A lone cysteine, set in a stretch rich in acidic residues, marks this site on radial spoke head 1 from Thoracicalcarea. The binder is an antibody Fv. All structures and outcomes here come from prediction, and none from measurement.

Target sequence: MIEQRPGEKTGEAEFHFPNGDSYSGGYKIWPEEKIKSYGIMRHGEGTYTTQDGGRYSGDWMEDCLEGQVTIQYPDGSSFEGTLQDGHYSGPGRYRFPDGSYFEGSFVGSQVTGQGIWVDAEGQQWRGEFAPDKALSLRFKHNL

Starting design: VH: EVQLVESGGGLVKPGGSLKLSCAASGFLFRIYDMSWVRQTPEKRLELVAHIEAGDGTTYYPDTVKGRFTISRDNAKNTLYLQMSSLKSEDTAMYYCTRGRIASGAFAYWGQGTTLTVSS VL: DIVMTQSHKFMSTSVGDRVSITCKASQDVMNYLAWYQQRPGQSPKLLIYSASSRATGVPDRFTGSGSGTDFTFTISSVQAEDLAVYYCQQGYSQPATFGGGTKLEIK

Predicted structure:
Amino acid sequence: MIEQRPGEKTGEAEFHFPNGDSYSGGYKIWPEEKIKSYGIMRHGEGTYTTQDGGRYSGDWMEDCLEGQVTIQYPDGSSFEGTLQDGHYSGPGRYRFPDGSYFEGSFVGSQVTGQGIWVDAEGQQWRGEFAPDKALSLRFKHNL
Amino acid sequence: EVQLVESGGGLVKPGGSLKLSCAASGFLFRIYDMSWVRQTPEKRLELVAHIEAGDGTTYYPDTVKGRFTISRDNAKNTLYLQMSSLKSEDTAMYYCTRGRIASGAFAYWGQGTTLTVSS
Amino acid sequence: DIVMTQSHKFMSTSVGDRVSITCKASQDVMNYLAWYQQRPGQSPKLLIYSASSRATGVPDRFTGSGSGTDFTFTISSVQAEDLAVYYCQQGYSQPATFGGGTKLEIK
Repeated sequence: MIEQRPGEKTGEAEFHFPNGDSYSGGYKIWPEEKIKSYGIMRHGEGTYTTQDGGRYSGDWMEDCLEGQVTIQYPDGSSFEGTLQDGHYSGPGRYRFPDGSYFEGSFVGSQVTGQGIWVDAEGQQWRGEFAPDKALSLRFKHNL
Repeated sequence: EVQLVESGGGLVKPGGSLKLSCAASGFLFRIYDMSWVRQTPEKRLELVAHIEAGDGTTYYPDTVKGRFTISRDNAKNTLYLQMSSLKSEDTAMYYCTRGRIASGAFAYWGQGTTLTVSS
Repeated sequence: DIVMTQSHKFMSTSVGDRVSITCKASQDVMNYLAWYQQRPGQSPKLLIYSASSRATGVPDRFTGSGSGTDFTFTISSVQAEDLAVYYCQQGYSQPATFGGGTKLEIK
């Protein structure tokens, strides 16, 4: 649960950064005496878009993308699920550029436990996955 | 796995210059703020430079302002610290860190690289 | 700058004991307070952020409490591997600043 502190202001806007990236979504402004120079941070639902075509959507907590996310990578792969401390964590789906995907559980950005692998032709493979035998070498954006 | 690997430390005479590098992997480098934190021989920890994602806003404490420059190369997932006019009190282990702005904490640390400034 | 004070530079304890380390900020830092463990020869490791939240993978025996200016870090049952220096750090105002550290020695 996110609490709004005294003097906090929130809003929604679109920001364009000097490096060519952008952010569209919620933001928070802190009063004086804060760690960030302008007191503005990404906060709430939003999408960060990179110059090379990446999209990072989800719930932002003071500039950190955590919890339920949707990520579209420039190479056509994607992730839907949960991030924790920058790692895939918990239930999720990782899709490769050829359309194949894994759906199941992640720990430290590695697949584990019961899950489904669906190949590029739609054939399903159910089973138990472990990091040393599962799809860890197939994730191009293994966080 | 988040990895931060510092390099470029060494022995420098007072007044000299040195550039540190930090290679980052295992996370979405471009969207995170980054910092350099040093640990003195007395084991004190001190922020020496900070750079924000996106807009590139930087911060330096007064002890290094004007002498140190933090920069990043998002294409190479690399953070830099350019240091000049080095003093003996700059002798320290320099850590590359990824911040967690929600608490202002430093969530991940590299192994560090040592700078010694001595006559 | 906000001064962070850890009043005890050294503390000695035994495996299984409960130990508490204190940290005082020179001004209100709300809950923007972190605790780090640094084992001999290693980099600092974040244990607690936002005063009381455990970082990923940190055992339940490590807890943090407090807000404002007075903070406490507690190890409920000390293990041999907890031999380390512990630092507090405020993240409320630039520059972020650290306490002087408390070295925990295991008998």

Binder residues are marked HC (heavy chain) or LC (light chain), and unmarked residues belong to the target. Numbering is sequential along each chain, with no antibody scheme applied.

## Candidate 1: HC R100->K

As far as predicted binding to the target goes, HC R100->K in CDR-H3 is detrimental. Lysine keeps the positive charge but gives up arginine's flat, hydrogen-bonding guanidinium group. Neither version can be placed reliably on the target, so contacts cannot explain the result. The starting design stays.

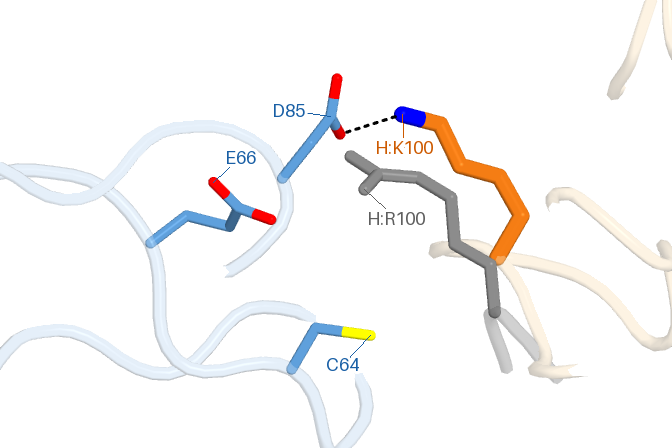
HC R100->K with target C64, E66 and D85, showing the old side chain in gray, the new one in orange and target residues in blue. These views use one predicted model apiece and draw its polar contacts as dashes; the discussion ignores those that don't recur across predictions.

## Candidate 2: LC M30->D

LC M30->D leaves the binder's modelled hold on the target looser than that of the starting design. A flexible, hydrophobic side chain in CDR-L1 becomes a short acid, which may be unwelcome on an acidic target. The binding geometry is uncertain before and after, so this is only a guess. Methionine is kept.

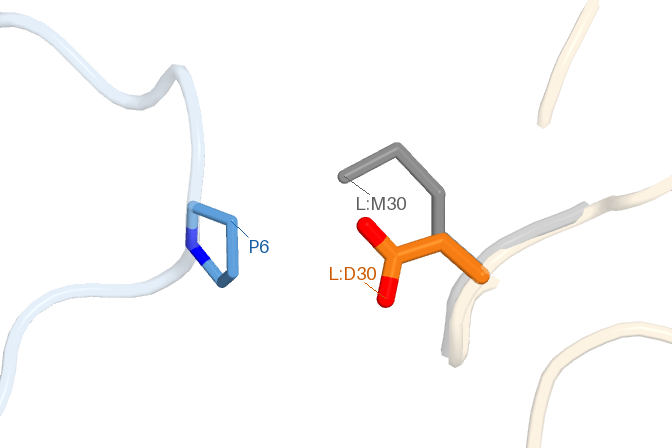
LC M30->D with target P6, the old binder overlaid on the new pose.

## Candidate 3: HC R30->Q

For this binder, HC R30->Q is predicted to hinder binding. Glutamine keeps this CDR-H1 position polar but removes a positive charge that could complement the target's acids. Neither version docks convincingly, so no particular contact can be blamed. Arginine stays.

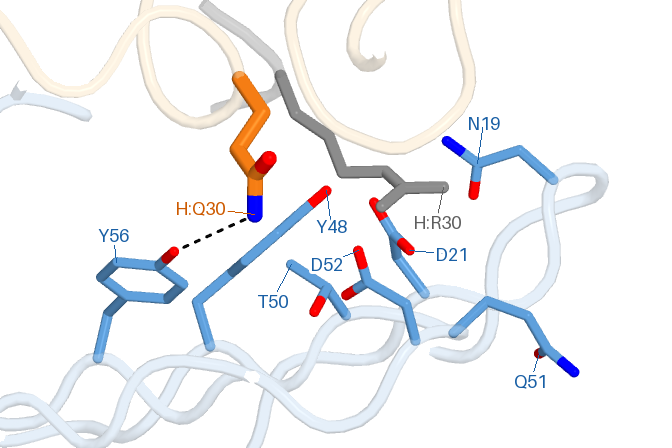
HC R30->Q with target residues including D21, T50 and D52.

## Candidate 4: HC D33->N

HC D33->N, applied to CDR-H1, yields what is predicted to be a far tighter binder. The complex now has a well-defined arrangement, in which HC N33 hydrogen-bonds to target D63.

Asparagine is nearly the same size as aspartate, but it is neutral and can donate a hydrogen bond. The likely explanation is that it turns repulsion between two carboxylates into an attractive pairing. This becomes the best design so far.

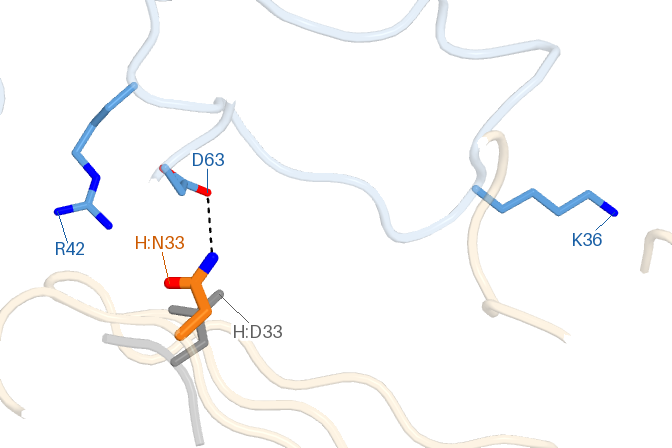
HC D33->N with target K36, R42 and D63.

## Candidate 5: LC Q94->L

The computed effect of LC Q94->L on binding is essentially null. Glutamine at this CDR-L3 position rests against target I35 and Y38, while leucine touches only Y38. A more hydrophobic side chain seems to bring no advantage, even beside these nonpolar surfaces, and the replacement is not carried forward.

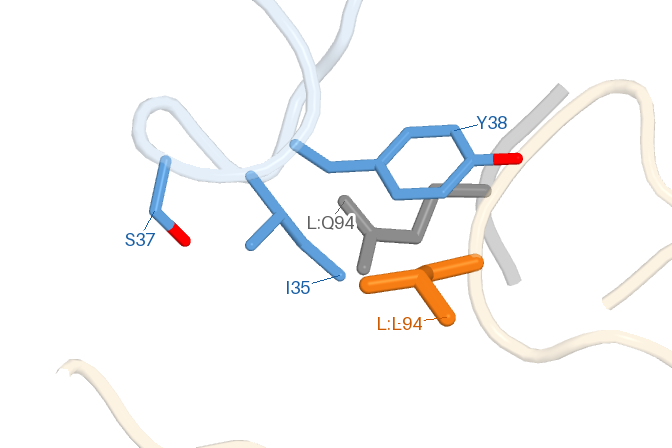
LC Q94->L with target I35, S37 and Y38.

## Candidate 6: HC I101->V

What HC I101->V does, basically, is leave predicted binding about where it was. Isoleucine in CDR-H3 lies against target C64. Valine, one carbon smaller, meets M61 and E66 instead, and neighboring HC A102 loses contact with target I2. The changes in packing appear to balance out, and isoleucine stays.

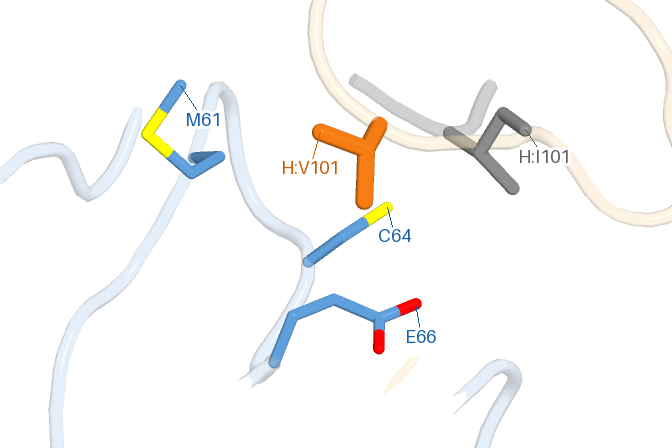
HC I101->V with target M61, C64 and E66.

## Candidate 7: HC S103->G

In terms of modelled binding, HC S103->G in CDR-H3 is beneficial. Serine sits against target I2, whereas glycine makes a backbone hydrogen bond to E62. Other hydrogen bonds appear farther away: the HC E1 backbone to target H87, the HC G54 backbone to Y48, and HC Y108 to D85.

Removing the side chain may let the loop, and the Fv with it, settle more closely. The best design so far is now HC D33->N + HC S103->G.

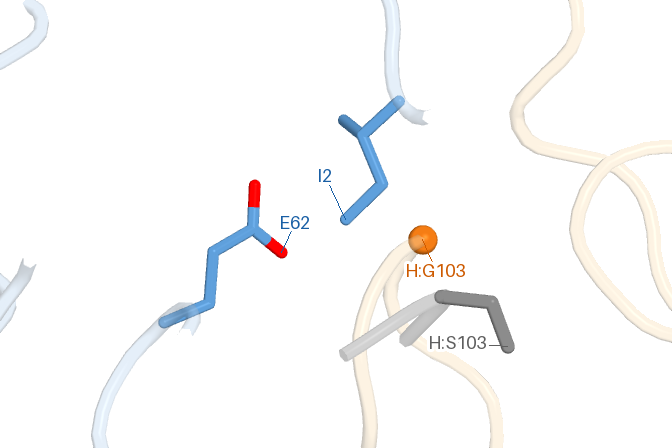
HC S103->G with target I2 and E62.

## Candidate 8: HC G54->I

HC G54->I leaves the predicted hold looser than in the best design so far. This CDR-H2 position keeps its backbone hydrogen bond to target Y48, and isoleucine adds packing against F17, Y38 and R42. LC Y32 also gains contact with target W30.

However, packing is lost between HC N33 and target D63, HC A102 and M61, and LC M30 and E3. The branched side chain probably makes its local contacts by shifting the rest of the binder. Glycine is kept.

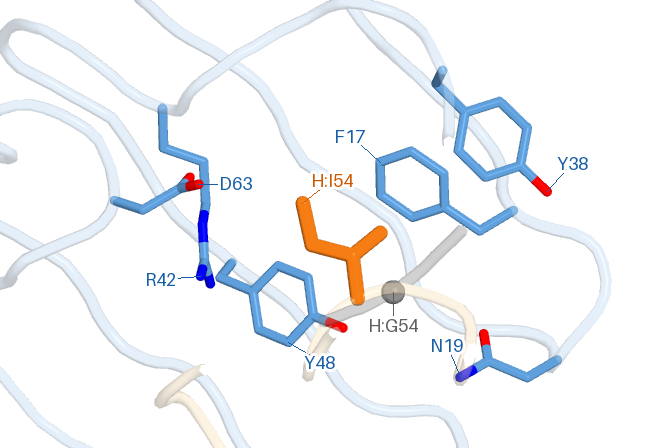
HC G54->I with target residues including F17, Y38, R42 and Y48.

## Candidate 9: HC G104->K

HC G104->K in CDR-H3 is expected to hinder binding. Glycine only grazes target E62. Lysine reaches W30 and M41, but brings its positive charge close to target R5. Meanwhile HC N33, HC R100 and HC A102 lose their packing against D63, Y38 and I2, respectively.

Repulsion and added bulk may both contribute, since even an acidic target has locally positive spots. The replacement is dropped.

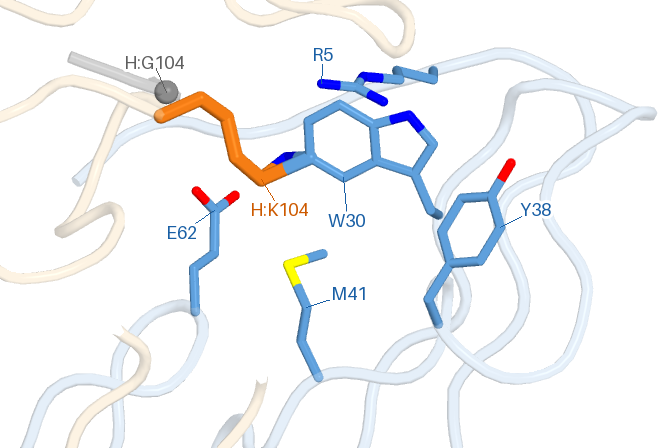
HC G104->K with target R5, W30, Y38, M41 and E62.

## Candidate 10: HC G103->N

HC G103->N yields a looser binder in the prediction. The backbone hydrogen bond to target E62 survives, but the one from HC E1 to H87 goes, as does the packing of HC R100 against Y38 and LC N31 against E3.

The E62 bond alone therefore seems insufficient to explain glycine's advantage. Both serine and asparagine fare worse, which suggests that this part of CDR-H3 benefits from minimal size or backbone freedom. Glycine stays.

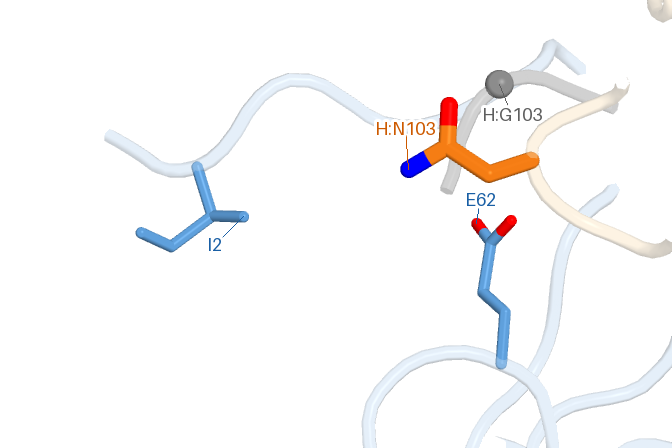
HC G103->N with target I2 and E62.

## Candidate 11: HC G54->E

The predicted effect of HC G54->E on binding is strongly unfavorable. With glycine, the backbone hydrogen-bonds to target Y48. With glutamate, the binder no longer has a dependable placement at all.

The isoleucine result already suggests that bulk is costly here, and a negative charge in the vicinity of target D63 could add to that cost, though there are no reliable contacts to confirm it. The replacement is discarded.

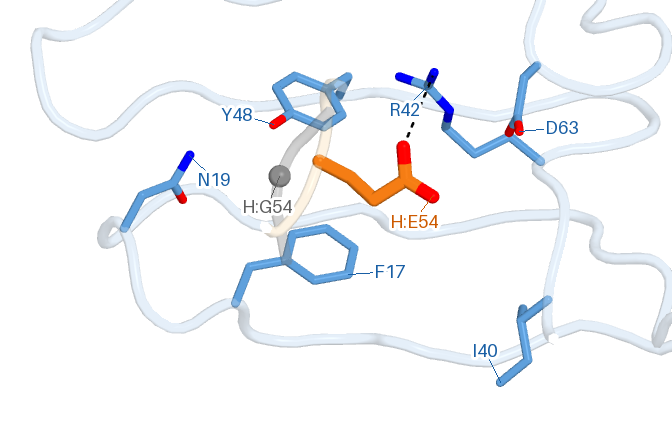
HC G54->E with target residues including F17, R42, Y48 and D63.

## Candidate 12: HC R100->K

Made this time on the best design so far, HC R100->K basically leaves computed binding as it was. Arginine hydrogen-bonds to target Y38 and lies against it, while lysine merely brushes C64. Hydrogen bonds from HC G54 to Y48, HC Y108 to D85 and LC Q94 to S37 also disappear.

The contacts do not explain why these losses cost so little. The same replacement is unfavorable in the starting design, so its effect appears to depend on context. Arginine is retained.

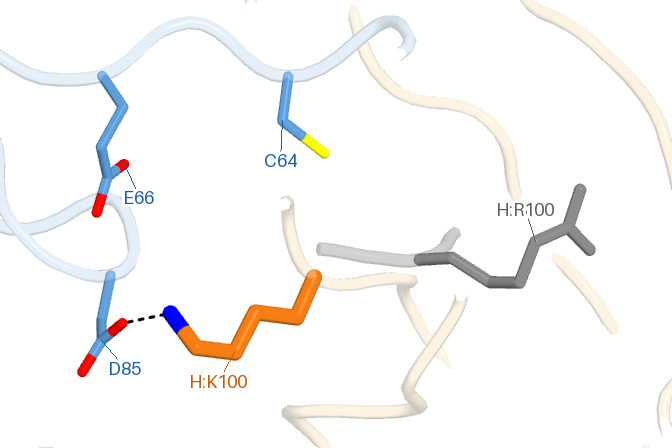
HC R100->K with target C64, E66 and D85, the old binder overlaid on the new pose.

## Candidate 13: HC A102->L

As far as predicted binding goes, HC A102->L in CDR-H3 is detrimental. Leucine touches the same target residues as alanine, I2 and M61, and LC Y32 gains packing against E3. Yet hydrogen bonds are lost from HC E1 to H87, HC G103 to E62 and LC Q94 to S37. The larger side chain finds no new partner and may prop the loop away from the surface. Alanine stays.

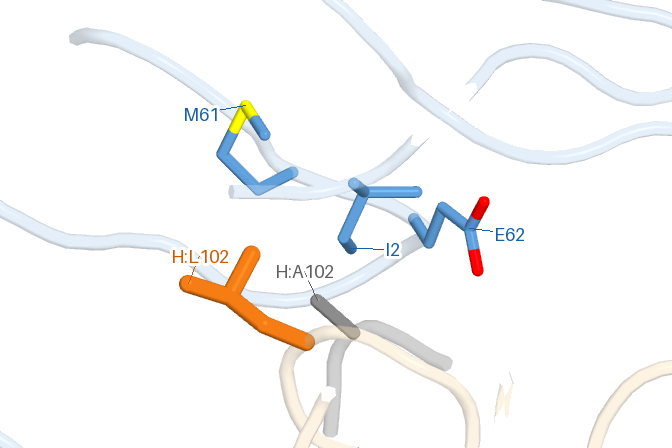
HC A102->L with target I2, M61 and E62.

## Candidate 14: HC G56->S

HC G56->S leaves the modelled hold tighter than in the best design so far. Glycine at this CDR-H2 position has no consistent partner, whereas serine rests against target F17, which HC D55 no longer touches. HC A53 gains packing against Y48, and HC G54 forms a backbone-to-backbone hydrogen bond with N19.

In CDR-H3, HC A102 loses contact with target M61 and HC G103 loses its bond to E62. A better seated CDR-H2 apparently outweighs these losses, and the replacement is kept.

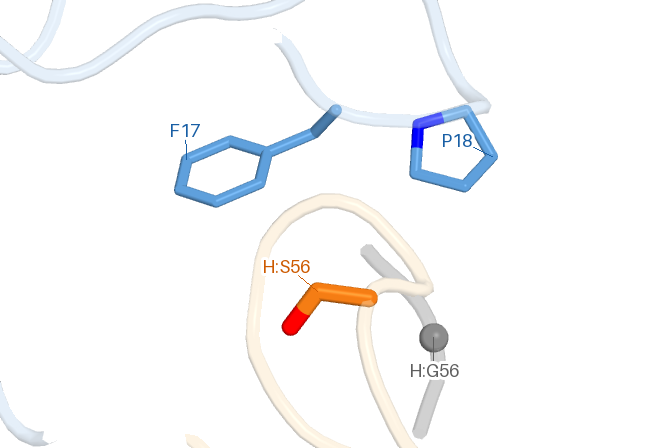
HC G56->S with target F17 and P18.

## The resulting design

The overall best is HC D33->N + HC G56->S + HC S103->G. It has a confidently modelled interface and is predicted to bind far better than the starting design.

Final sequence: VH: EVQLVESGGGLVKPGGSLKLSCAASGFLFRIYNMSWVRQTPEKRLELVAHIEAGDSTTYYPDTVKGRFTISRDNAKNTLYLQMSSLKSEDTAMYYCTRGRIAGGAFAYWGQGTTLTVSS VL: DIVMTQSHKFMSTSVGDRVSITCKASQDVMNYLAWYQQRPGQSPKLLIYSASSRATGVPDRFTGSGSGTDFTFTISSVQAEDLAVYYCQQGYSQPATFGGGTKLEIK

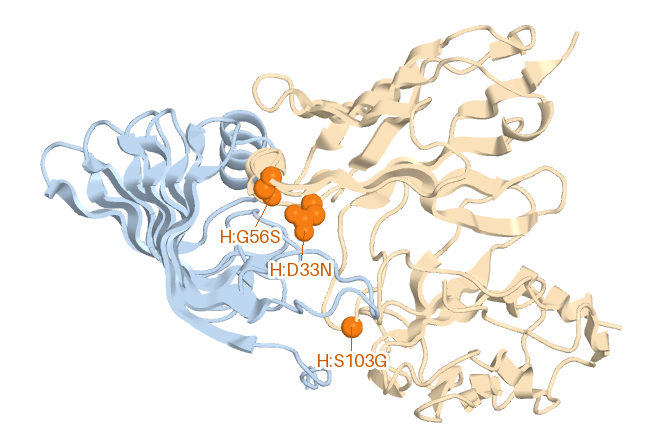
The whole final complex, with the target in pale blue, the binder in pale orange and side chains that differ from the start as orange spheres.

## What this target wants

The predictions favor an interface built around CDR-H1. The clearest preference is for a neutral hydrogen-bond donor, HC N33, facing target D63. HC R30 supplies a positive charge for salt bridges with D21 and D52. Hydrophobic HC I31 lies against Y48, Y56, W60 and L65, and HC L28 against Y56 and L143, although neither is tested by replacement.

The other heavy-chain loops do best with small residues at several close approaches: glycine at HC 54, whose backbone bonds to target N19 and Y48, serine at HC 56 against F17, alanine at HC 102 against I2, and glycine at HC 103. HC Y108 adds a hydrogen bond to D85. On the light chain, the hydrophobic and aromatic side chains of LC M30, LC Y32 and LC Y92 gather around target R5. Once HC N33 is present, lysine at HC 100, valine at HC 101 and leucine at LC 94 are each tolerated without gain.

The predictions disfavor acids at HC 33 and HC 54 most strongly. They also disfavor lysine at HC 104 beside target R5, extra bulk at HC 54, HC 102 or HC 103 and, in the starting design at least, an acid at LC 30 or glutamine in place of HC R30. A larger side chain that adds local contacts can still lower predicted binding, so each replacement is best judged across the whole interface.